# Exploring a nanobody interface with a LytTR family regulator

The target was a LytTR family transcriptional regulator from Bacillales, possibly a single domain of it: MEVAIVHSSKPAATKRGQTLFIPLVEILFIERINQCSCIISQHDSIPVRTTLKFFGSSLPDNFVRAHRSFIINKNLVKGLNRRDYNNFIVKFKETKAEALVSKGQLENLFTLNSIE

The starting binder was a 114-residue nanobody: QVQLVESGGGLVQVGGSLRLSCVVSGSDLMYHEIGWYRQAPGKRREMVADIGAFGITNYAGSVKGRFTISRDNAKKTSYLQMNNVKPEDTGVYYCRLDAVTDYWGQGTQVTVSS

Co-folded model of the target and the binder:
Amino acid sequence: MEVAIVHSSKPAATKRGQTLFIPLVEILFIERINQCSCIISQHDSIPVRTTLKFFGSSLPDNFVRAHRSFIINKNLVKGLNRRDYNNFIVKFKETKAEALVSKGQLENLFTLNSIE
Amino acid sequence: QVQLVESGGGLVQVGGSLRLSCVVSGSDLMYHEIGWYRQAPGKRREMVADIGAFGITNYAGSVKGRFTISRDNAKKTSYLQMNNVKPEDTGVYYCRLDAVTDYWGQGTQVTVSS
């Protein structure tokens, strides 16, 4: 299954090996699963063959590599709960889906998140 | 232990302004969503505004454009700036910290008079 991610007013998604158009504003996070990735939105989980590394080169700045297994959309983050010394659970609004952010990446995110 | 203390409530005239503060102790505010809720007499507590860990805000439709939520992580404080207040804004205002469990303040009374 192939994925093309574009910023669009109309979502178009199919899981039959065709190009998929997923609105960026609906994407909560992208999770690494084995050799593949899964795009998680409010209502859908879309497996894709593209790696997290390829997503990192093509997504806007609000998508950040938060963990070796996660790219998160920080514009949709509700909050963070510490999981252990090195990792935090990333919570999103109106869903129970969760991602992770490493301690090192979290410190970078708050440095970039200055308030004017 | 987590404590939330609201302040800044009081009497304000219609069309006036008021700023509420919520000081959080016993927890790191920077990691959590914090919100303001209000309860008018005989009504259920309702969301007014919230702000996420990275600063994304949401507002109830009835206050959008008039109220502004903010946070100062260094001071462990959230602010609710209330402008152009209306009689229907009267109520007890509570702050909420959405952490491992929900924490609530004791509330501060806002009374809008004509």

The site combined a strand around target Lys78 and Leu80 with a hydrophobic patch that included strand residue Phe88 and helical residues Leu106, Leu109 and Phe110. Binder Met30 and Tyr31 in CDR1 and Phe54 in CDR2 covered the patch. Binder Glu33 and Asp50 formed salt bridges with Lys93 in a target loop, while Asp98 in CDR3 paired with target Lys78.

All structures and effects on binding here were computed, not measured. Residues are numbered sequentially along each chain, without an antibody numbering scheme. Each variant was compared with the baseline, the leading design at that point.

## Asn58Phe

Predicted affinity fell sharply with Asn58Phe. Binder Asn58, in CDR2, had only grazed target Lys93, and the variant could not be placed reliably on the target. A large nonpolar ring may have been a poor neighbor for that lysine and its salt bridges.

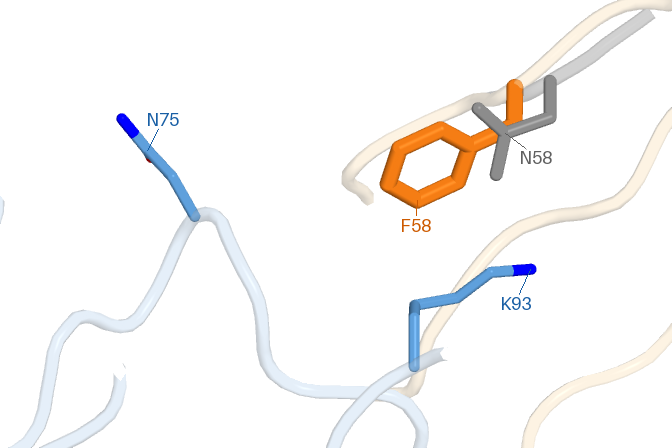
Asn58Phe near target Asn75 and Lys93, with the old side chain in gray, the new one in orange and target residues in blue. Here and below, any dashes link polar atoms that lie close in one sampled model; the discussion ignores those that don't recur across predictions.

## Ala53Tyr

Ala53Tyr was predicted to weaken binding greatly. Binder Ala53, in CDR2, had made a backbone-to-backbone hydrogen bond with target Lys78, and no dependable complex emerged with tyrosine. Such bonds hold two chains close together, which perhaps left little room for a larger side chain.

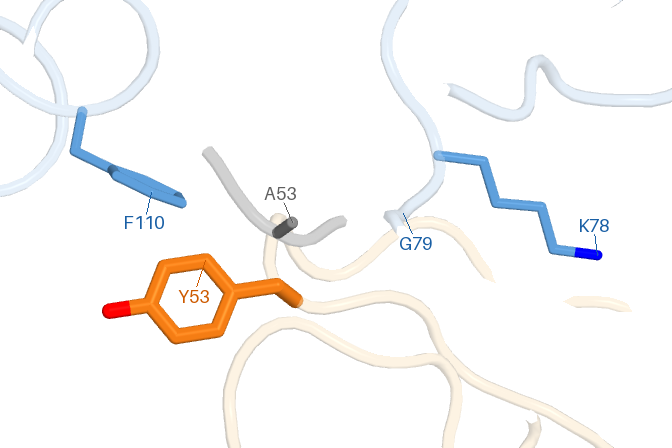
Ala53Tyr with target Lys78, Gly79 and Phe110.

## Tyr31His + Ile56Arg

With Tyr31His + Ile56Arg, predicted affinity dropped steeply. Binder Tyr31 had rested against target Leu80, Phe88, Leu106 and Phe110, and Ile56 against target Asn75. The variant's placement was uncertain. Histidine offered less hydrophobic surface and arginine brought positive charge toward a lysine-rich site, so either could have contributed.

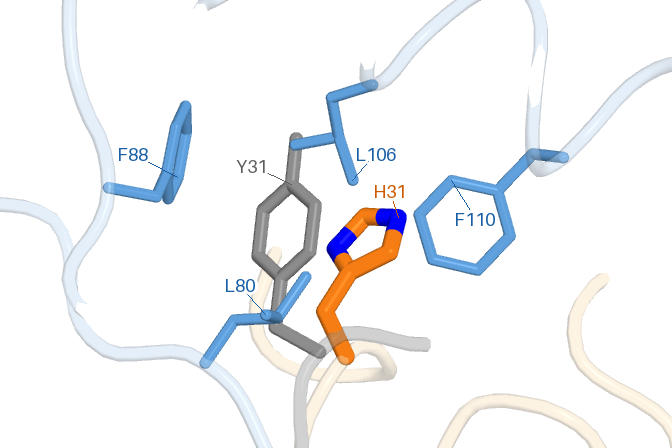
Tyr31His laid onto the earlier pose, with target Leu80, Phe88, Leu106 and Phe110.

## Phe54Ile

Phe54Ile brought a large loss of predicted affinity. The binder's phenylalanine had nestled among target Lys74, Val77, Leu109 and Phe110, whereas isoleucine gave no trustworthy binding mode. Both are hydrophobic, suggesting that the ring's reach or flat shape mattered.

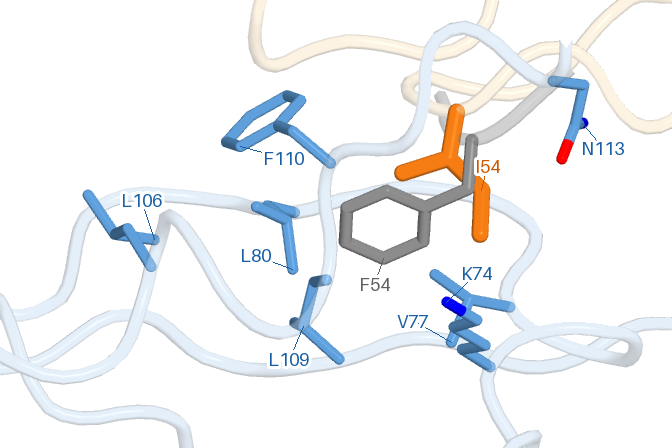
Phe54Ile among target residues including Lys74, Val77, Leu109 and Phe110.

## Asn58Asp

Asn58Asp was predicted to weaken binding severely. An acid might seem a natural partner for target Lys93, which binder Asn58 had brushed, yet the complex became uncertain. Binder Glu33 and Asp50 already served that lysine, so more negative charge may have been unwelcome, though the contacts did not settle this.

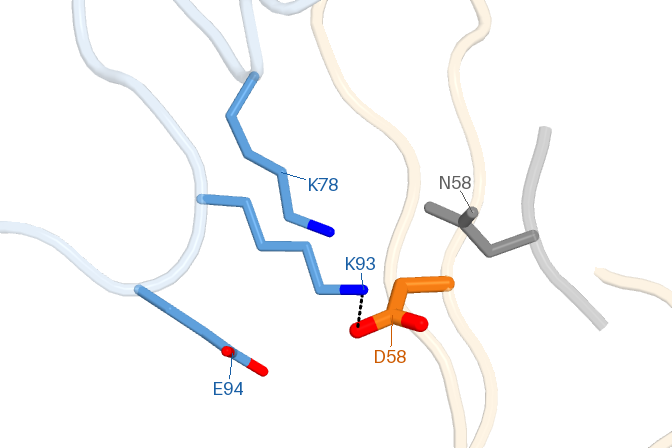
Asn58Asp with target Lys78, Lys93 and Glu94.

## Ala53Asp + Val100His

Predicted affinity fell a long way with Ala53Asp + Val100His. Binder Ala53 had bonded to the backbone of target Lys78, while Val100 in CDR3 had only skimmed target Asn81. No reliable arrangement was found. Crowding at position 53 would fit the tyrosine result, but histidine's share was unknown.

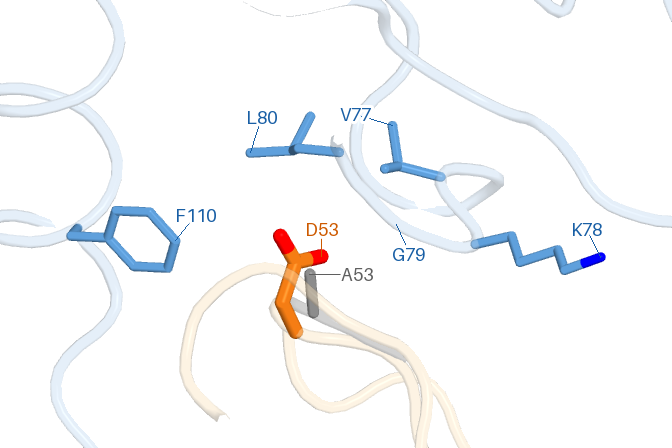
Ala53Asp laid onto the earlier pose, with target Val77, Lys78, Gly79, Leu80 and Phe110.

## Ile56Leu

Ile56Leu raised predicted affinity. This CDR2 side chain exchanged its contact with target Asn75 for one with target Leu76. Leucine branches farther from the backbone than isoleucine, which may have helped it reach that nonpolar partner. The variant became the baseline.

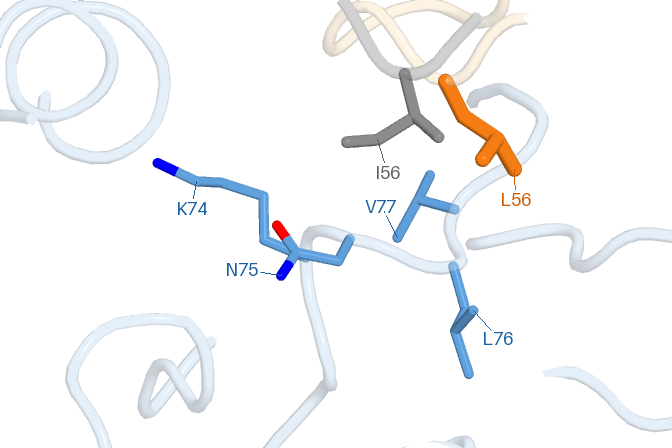
Ile56Leu with target Lys74, Asn75, Leu76 and Val77.

## Tyr31Gly + Phe54Ser

Tyr31Gly + Phe54Ser was predicted to weaken binding drastically. The binder's rings had together covered the patch from target Val77 to Phe88 and Phe110, and without them it had no convincing position. Glycine and serine offered almost no nonpolar surface in return.

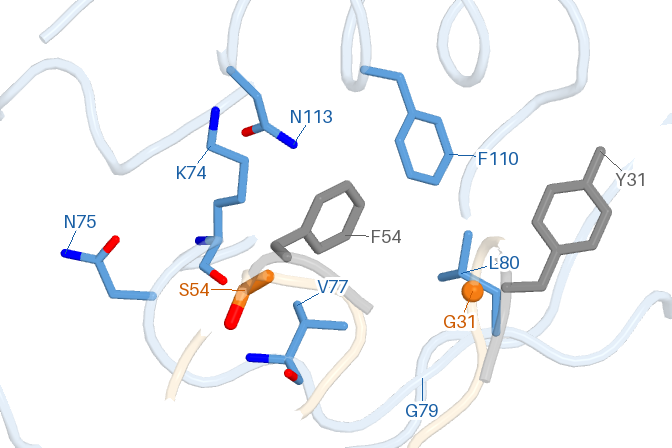
Tyr31Gly + Phe54Ser laid onto the earlier pose, with target residues including Val77, Leu80 and Phe110.

## Gly52Arg + Asp98Ser

Gly52Arg + Asp98Ser sent predicted affinity far below the baseline. Binder Gly52, in CDR2, had lightly contacted target Val77 and Lys78, and Asp98 had formed salt bridges with target Lys78 and Lys91. The variant did not dock reliably. Removing an acid while adding a bulky base probably suited these lysines poorly.

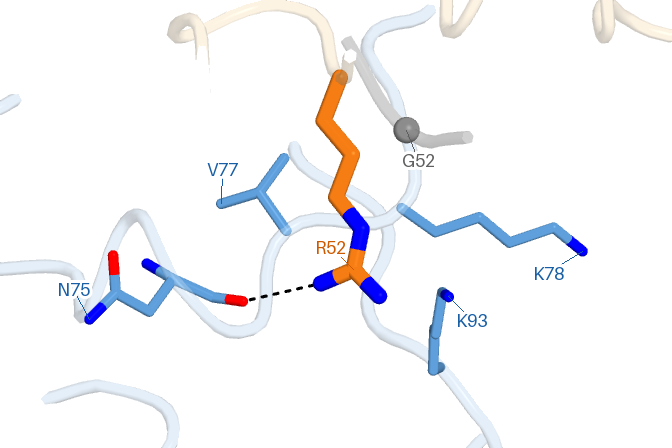
Gly52Arg with target Asn75, Val77, Lys78 and Lys93.

## Tyr31Arg + His32Gly

Predicted affinity declined steeply with Tyr31Arg + His32Gly. Binder Tyr31 and His32 had both hydrogen bonded to the backbone of target Leu80, but the variant was modelled in a different orientation. Arg31 lay against target Phe29, Cys38 and Ile40, paired with target Glu31 and made a backbone bond with target Glu98, while Gly32 grazed target Lys96. These new contacts apparently could not replace the original ones.

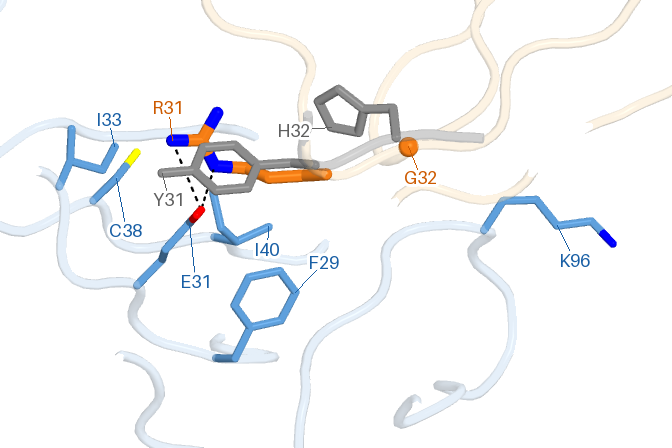
Tyr31Arg + His32Gly, with the old binder laid onto the new pose beside target Phe29, Glu31, Ile33, Cys38, Ile40 and Lys96.

## Gly52Ser + Leu56Asn

Gly52Ser + Leu56Asn was predicted to strengthen binding. Binder Ser52 settled against target Lys78, which glycine had hardly reached. Asn56 gave up the contact with target Leu76, leaned on target Asn75 and hydrogen bonded to the backbone of target Lys74 and Asn75. Binder Ala99 also gained a backbone hydrogen bond to target Lys91.

An amide can satisfy exposed backbone groups as leucine cannot, though the gain could not be assigned to either substitution alone. Both were carried into the new baseline.

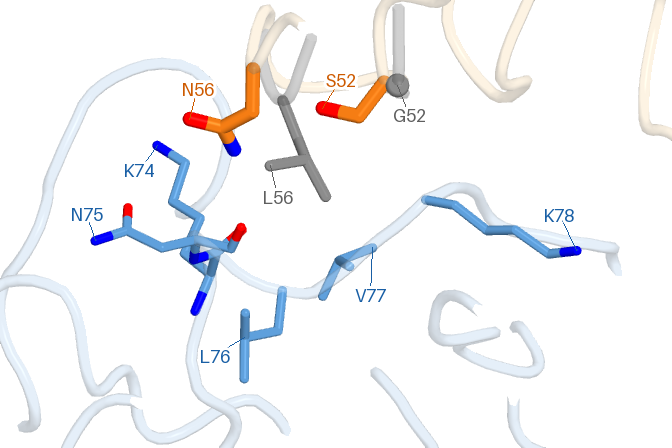
Gly52Ser + Leu56Asn with target Lys74, Asn75, Leu76, Val77 and Lys78.

## His32Trp + Ala99Tyr

His32Trp + Ala99Tyr lowered predicted affinity greatly. Binder Trp32 kept the bond to the backbone of target Leu80, lay against target Lys78, Gly79, Asn81 and Lys91, and hydrogen bonded to Asn81. Tyr99 also bonded to Asn81, replacing alanine's bond to Lys91.

The binder shifted, however. Its Met30 and Phe54 found new contacts, but Met30 left target Phe110, Tyr31 left target Phe88, and Glu33 no longer rested on target Lys78. The larger rings seemed to gain local contacts at the expense of the overall fit.

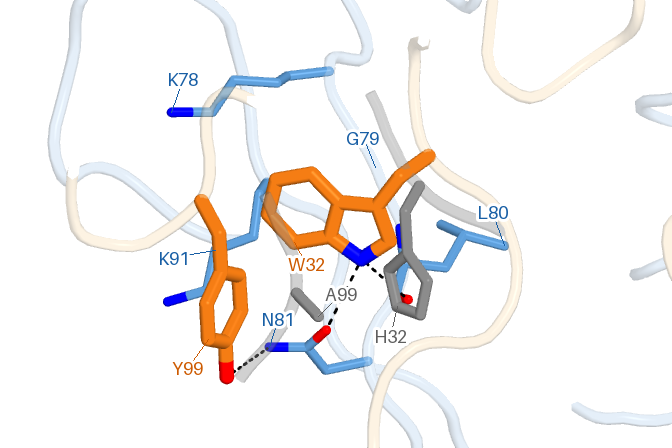
His32Trp + Ala99Tyr with target Lys78, Gly79, Leu80, Asn81 and Lys91.

## Asp50Leu + Ser52Val

A large fall in predicted affinity followed Asp50Leu + Ser52Val. Binder Asp50 had paired with target Lys93 and Ser52 had touched target Lys78, but the variant's placement was unresolved. Leucine cannot form a salt bridge, and branched valine may have crowded serine's spot.

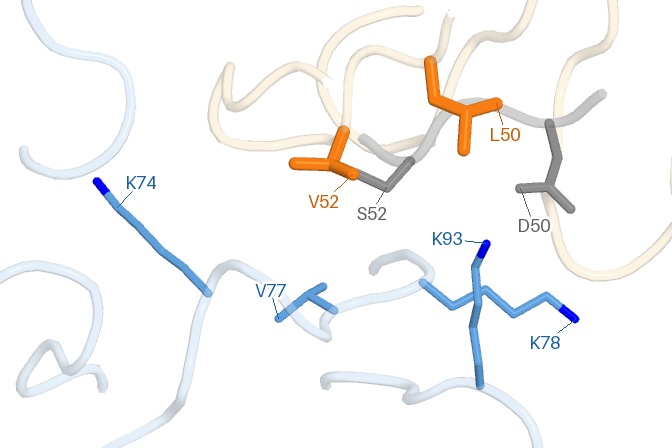
Asp50Leu + Ser52Val with target Lys74, Val77, Lys78 and Lys93.

## His32Phe + Asp50Glu

His32Phe + Asp50Glu was predicted to weaken binding considerably, and it gave no credible complex. Phenylalanine lacked the polar ring atoms with which binder His32 had bonded to the backbone of target Leu80. Glutamate kept the charge that had paired with target Lys93, but its extra length may have misplaced it.

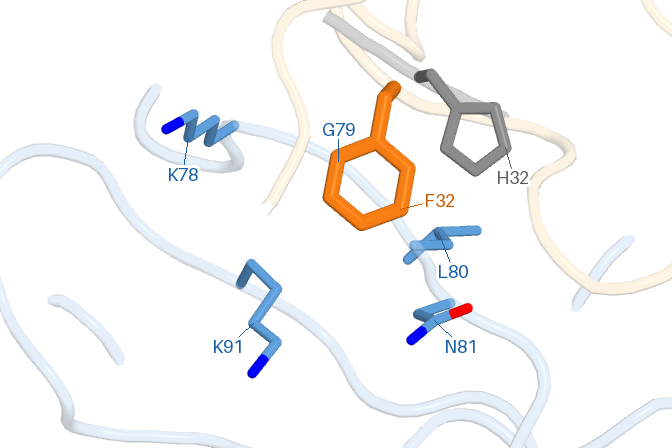
His32Phe with target Lys78, Gly79, Leu80, Asn81 and Lys91.

## Tyr31Trp

Predicted affinity fell with Tyr31Trp. The binder's tryptophan kept tyrosine's backbone bond with target Leu80 and still met target Leu80, Phe88, Leu106 and Phe110. The contacts therefore did not explain the decline, although the larger ring may have fitted less comfortably.

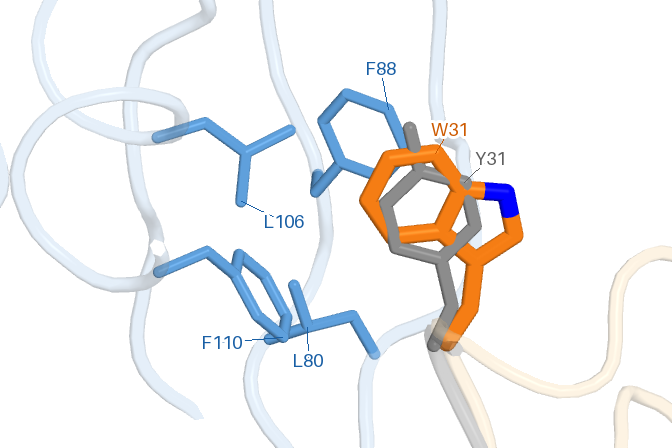
Tyr31Trp with target Leu80, Phe88, Leu106 and Phe110.

## Glu33Asp + Asn56Thr

Glu33Asp + Asn56Thr cut predicted affinity sharply. Binder Glu33 had bonded to the backbone of target Lys78 and reached target Lys93, while Asn56 had bonded to the backbone of target Lys74 and Asn75. The variant lacked a reliable binding mode. Both replacements were still polar but shorter, and either may have fallen short of its partners.

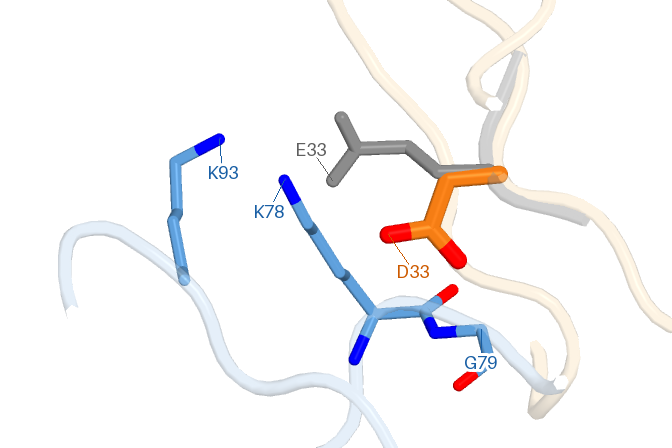
Glu33Asp laid onto the earlier pose, with target Lys78, Gly79 and Lys93.

## Tyr31Asn + Phe54Leu

With Tyr31Asn + Phe54Leu, binding was predicted to weaken greatly. The binder again lost both rings that had flanked target Phe110, and it could not be positioned with confidence. Asparagine was probably too small and polar for the patch, and leucine may not have replaced a flat aromatic face.

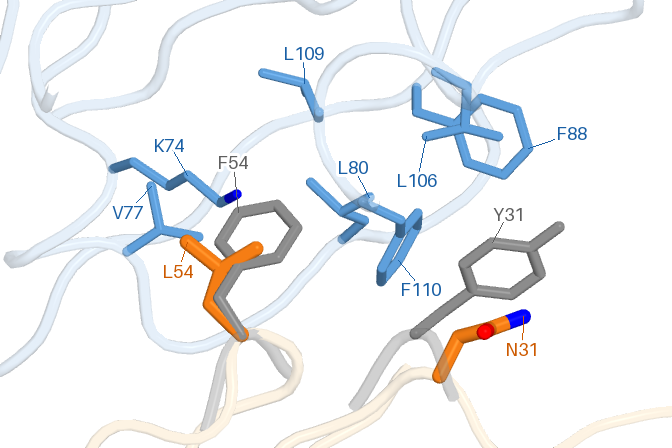
Tyr31Asn + Phe54Leu laid onto the earlier pose, with target residues including Val77, Leu80, Phe88 and Phe110.

## His32Ile + Val100Lys

Predicted affinity plunged with His32Ile + Val100Lys, and the complex was left uncertain. Binder His32 had bonded to the backbone of target Leu80, which isoleucine's side chain could not do. Binder Val100 had rested on target Asn81, and lysine there may have brought unwelcome positive charge.

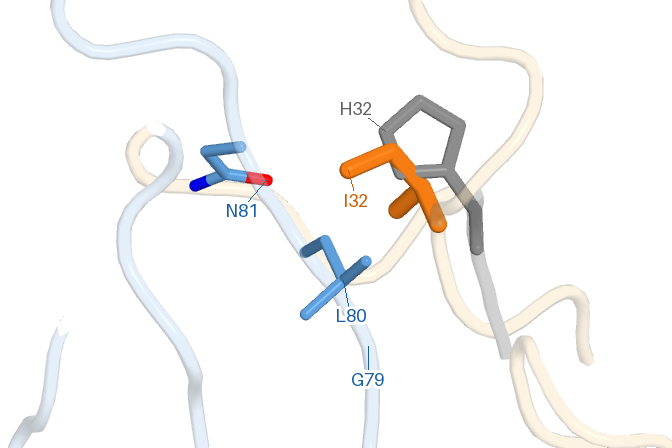
His32Ile with target Gly79, Leu80 and Asn81.

## Phe54Val + Val100Gln

Phe54Val + Val100Gln was predicted to weaken binding. Binder Val54 still met target Val77, Leu109 and Phe110 but no longer reached Lys74, and Gln100 only brushed target Asn81. Binder Tyr31 also lost target Leu106 and Phe110, suggesting a looser hold on the patch. The contacts did not explain why this variant held its place when Phe54Ile had not.

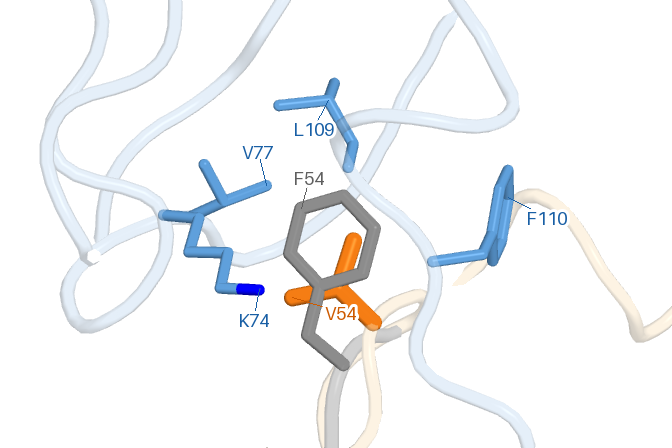
Phe54Val with target Lys74, Val77, Leu109 and Phe110.

## What the target wants from a binder

The best design came from Ile56Leu followed by Gly52Ser + Leu56Asn, so it differed from the start by Gly52Ser + Ile56Asn. Its predicted affinity was far higher than the starting design's, and its interface was modelled with moderate confidence.

Its sequence was: QVQLVESGGGLVQVGGSLRLSCVVSGSDLMYHEIGWYRQAPGKRREMVADISAFGNTNYAGSVKGRFTISRDNAKKTSYLQMNNVKPEDTGVYYCRLDAVTDYWGQGTQVTVSS

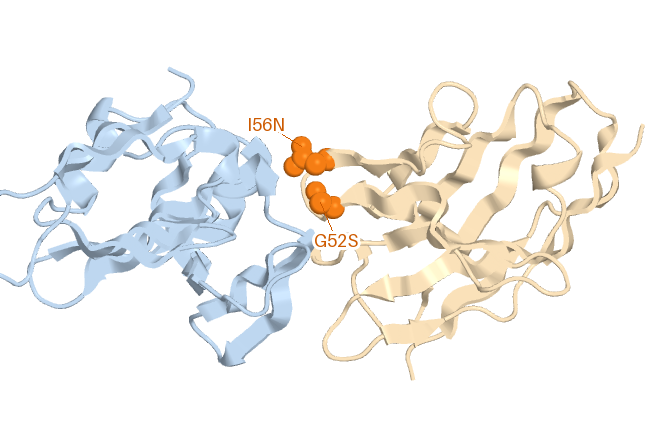
The final complex, with the target in pale blue, the binder in pale orange and side chains that differ from the start as orange spheres.

The predictions favor aromatic rings over the hydrophobic patch around target Phe110, specifically binder Tyr31 and Phe54, where even Tyr31Trp and Phe54Ile lost ground. Along the target strand, they favor a small Ala53 for the backbone pairing with Lys78 and a compact, polar His32 beside Leu80.

They also favor keeping binder Glu33, Asp50 and Asp98 opposite target Lys78, Lys91 and Lys93, although these acids were only changed alongside other residues. The room for improvement lay in CDR2, where a small Ser52 and a backbone-bonding Asn56 worked as a pair.

The changes to avoid, on these predictions, are stripping away the aromatic rings, adding bulk along the strand, bringing positive charge toward the lysines, and replacing binder Asn58 with phenylalanine or aspartate.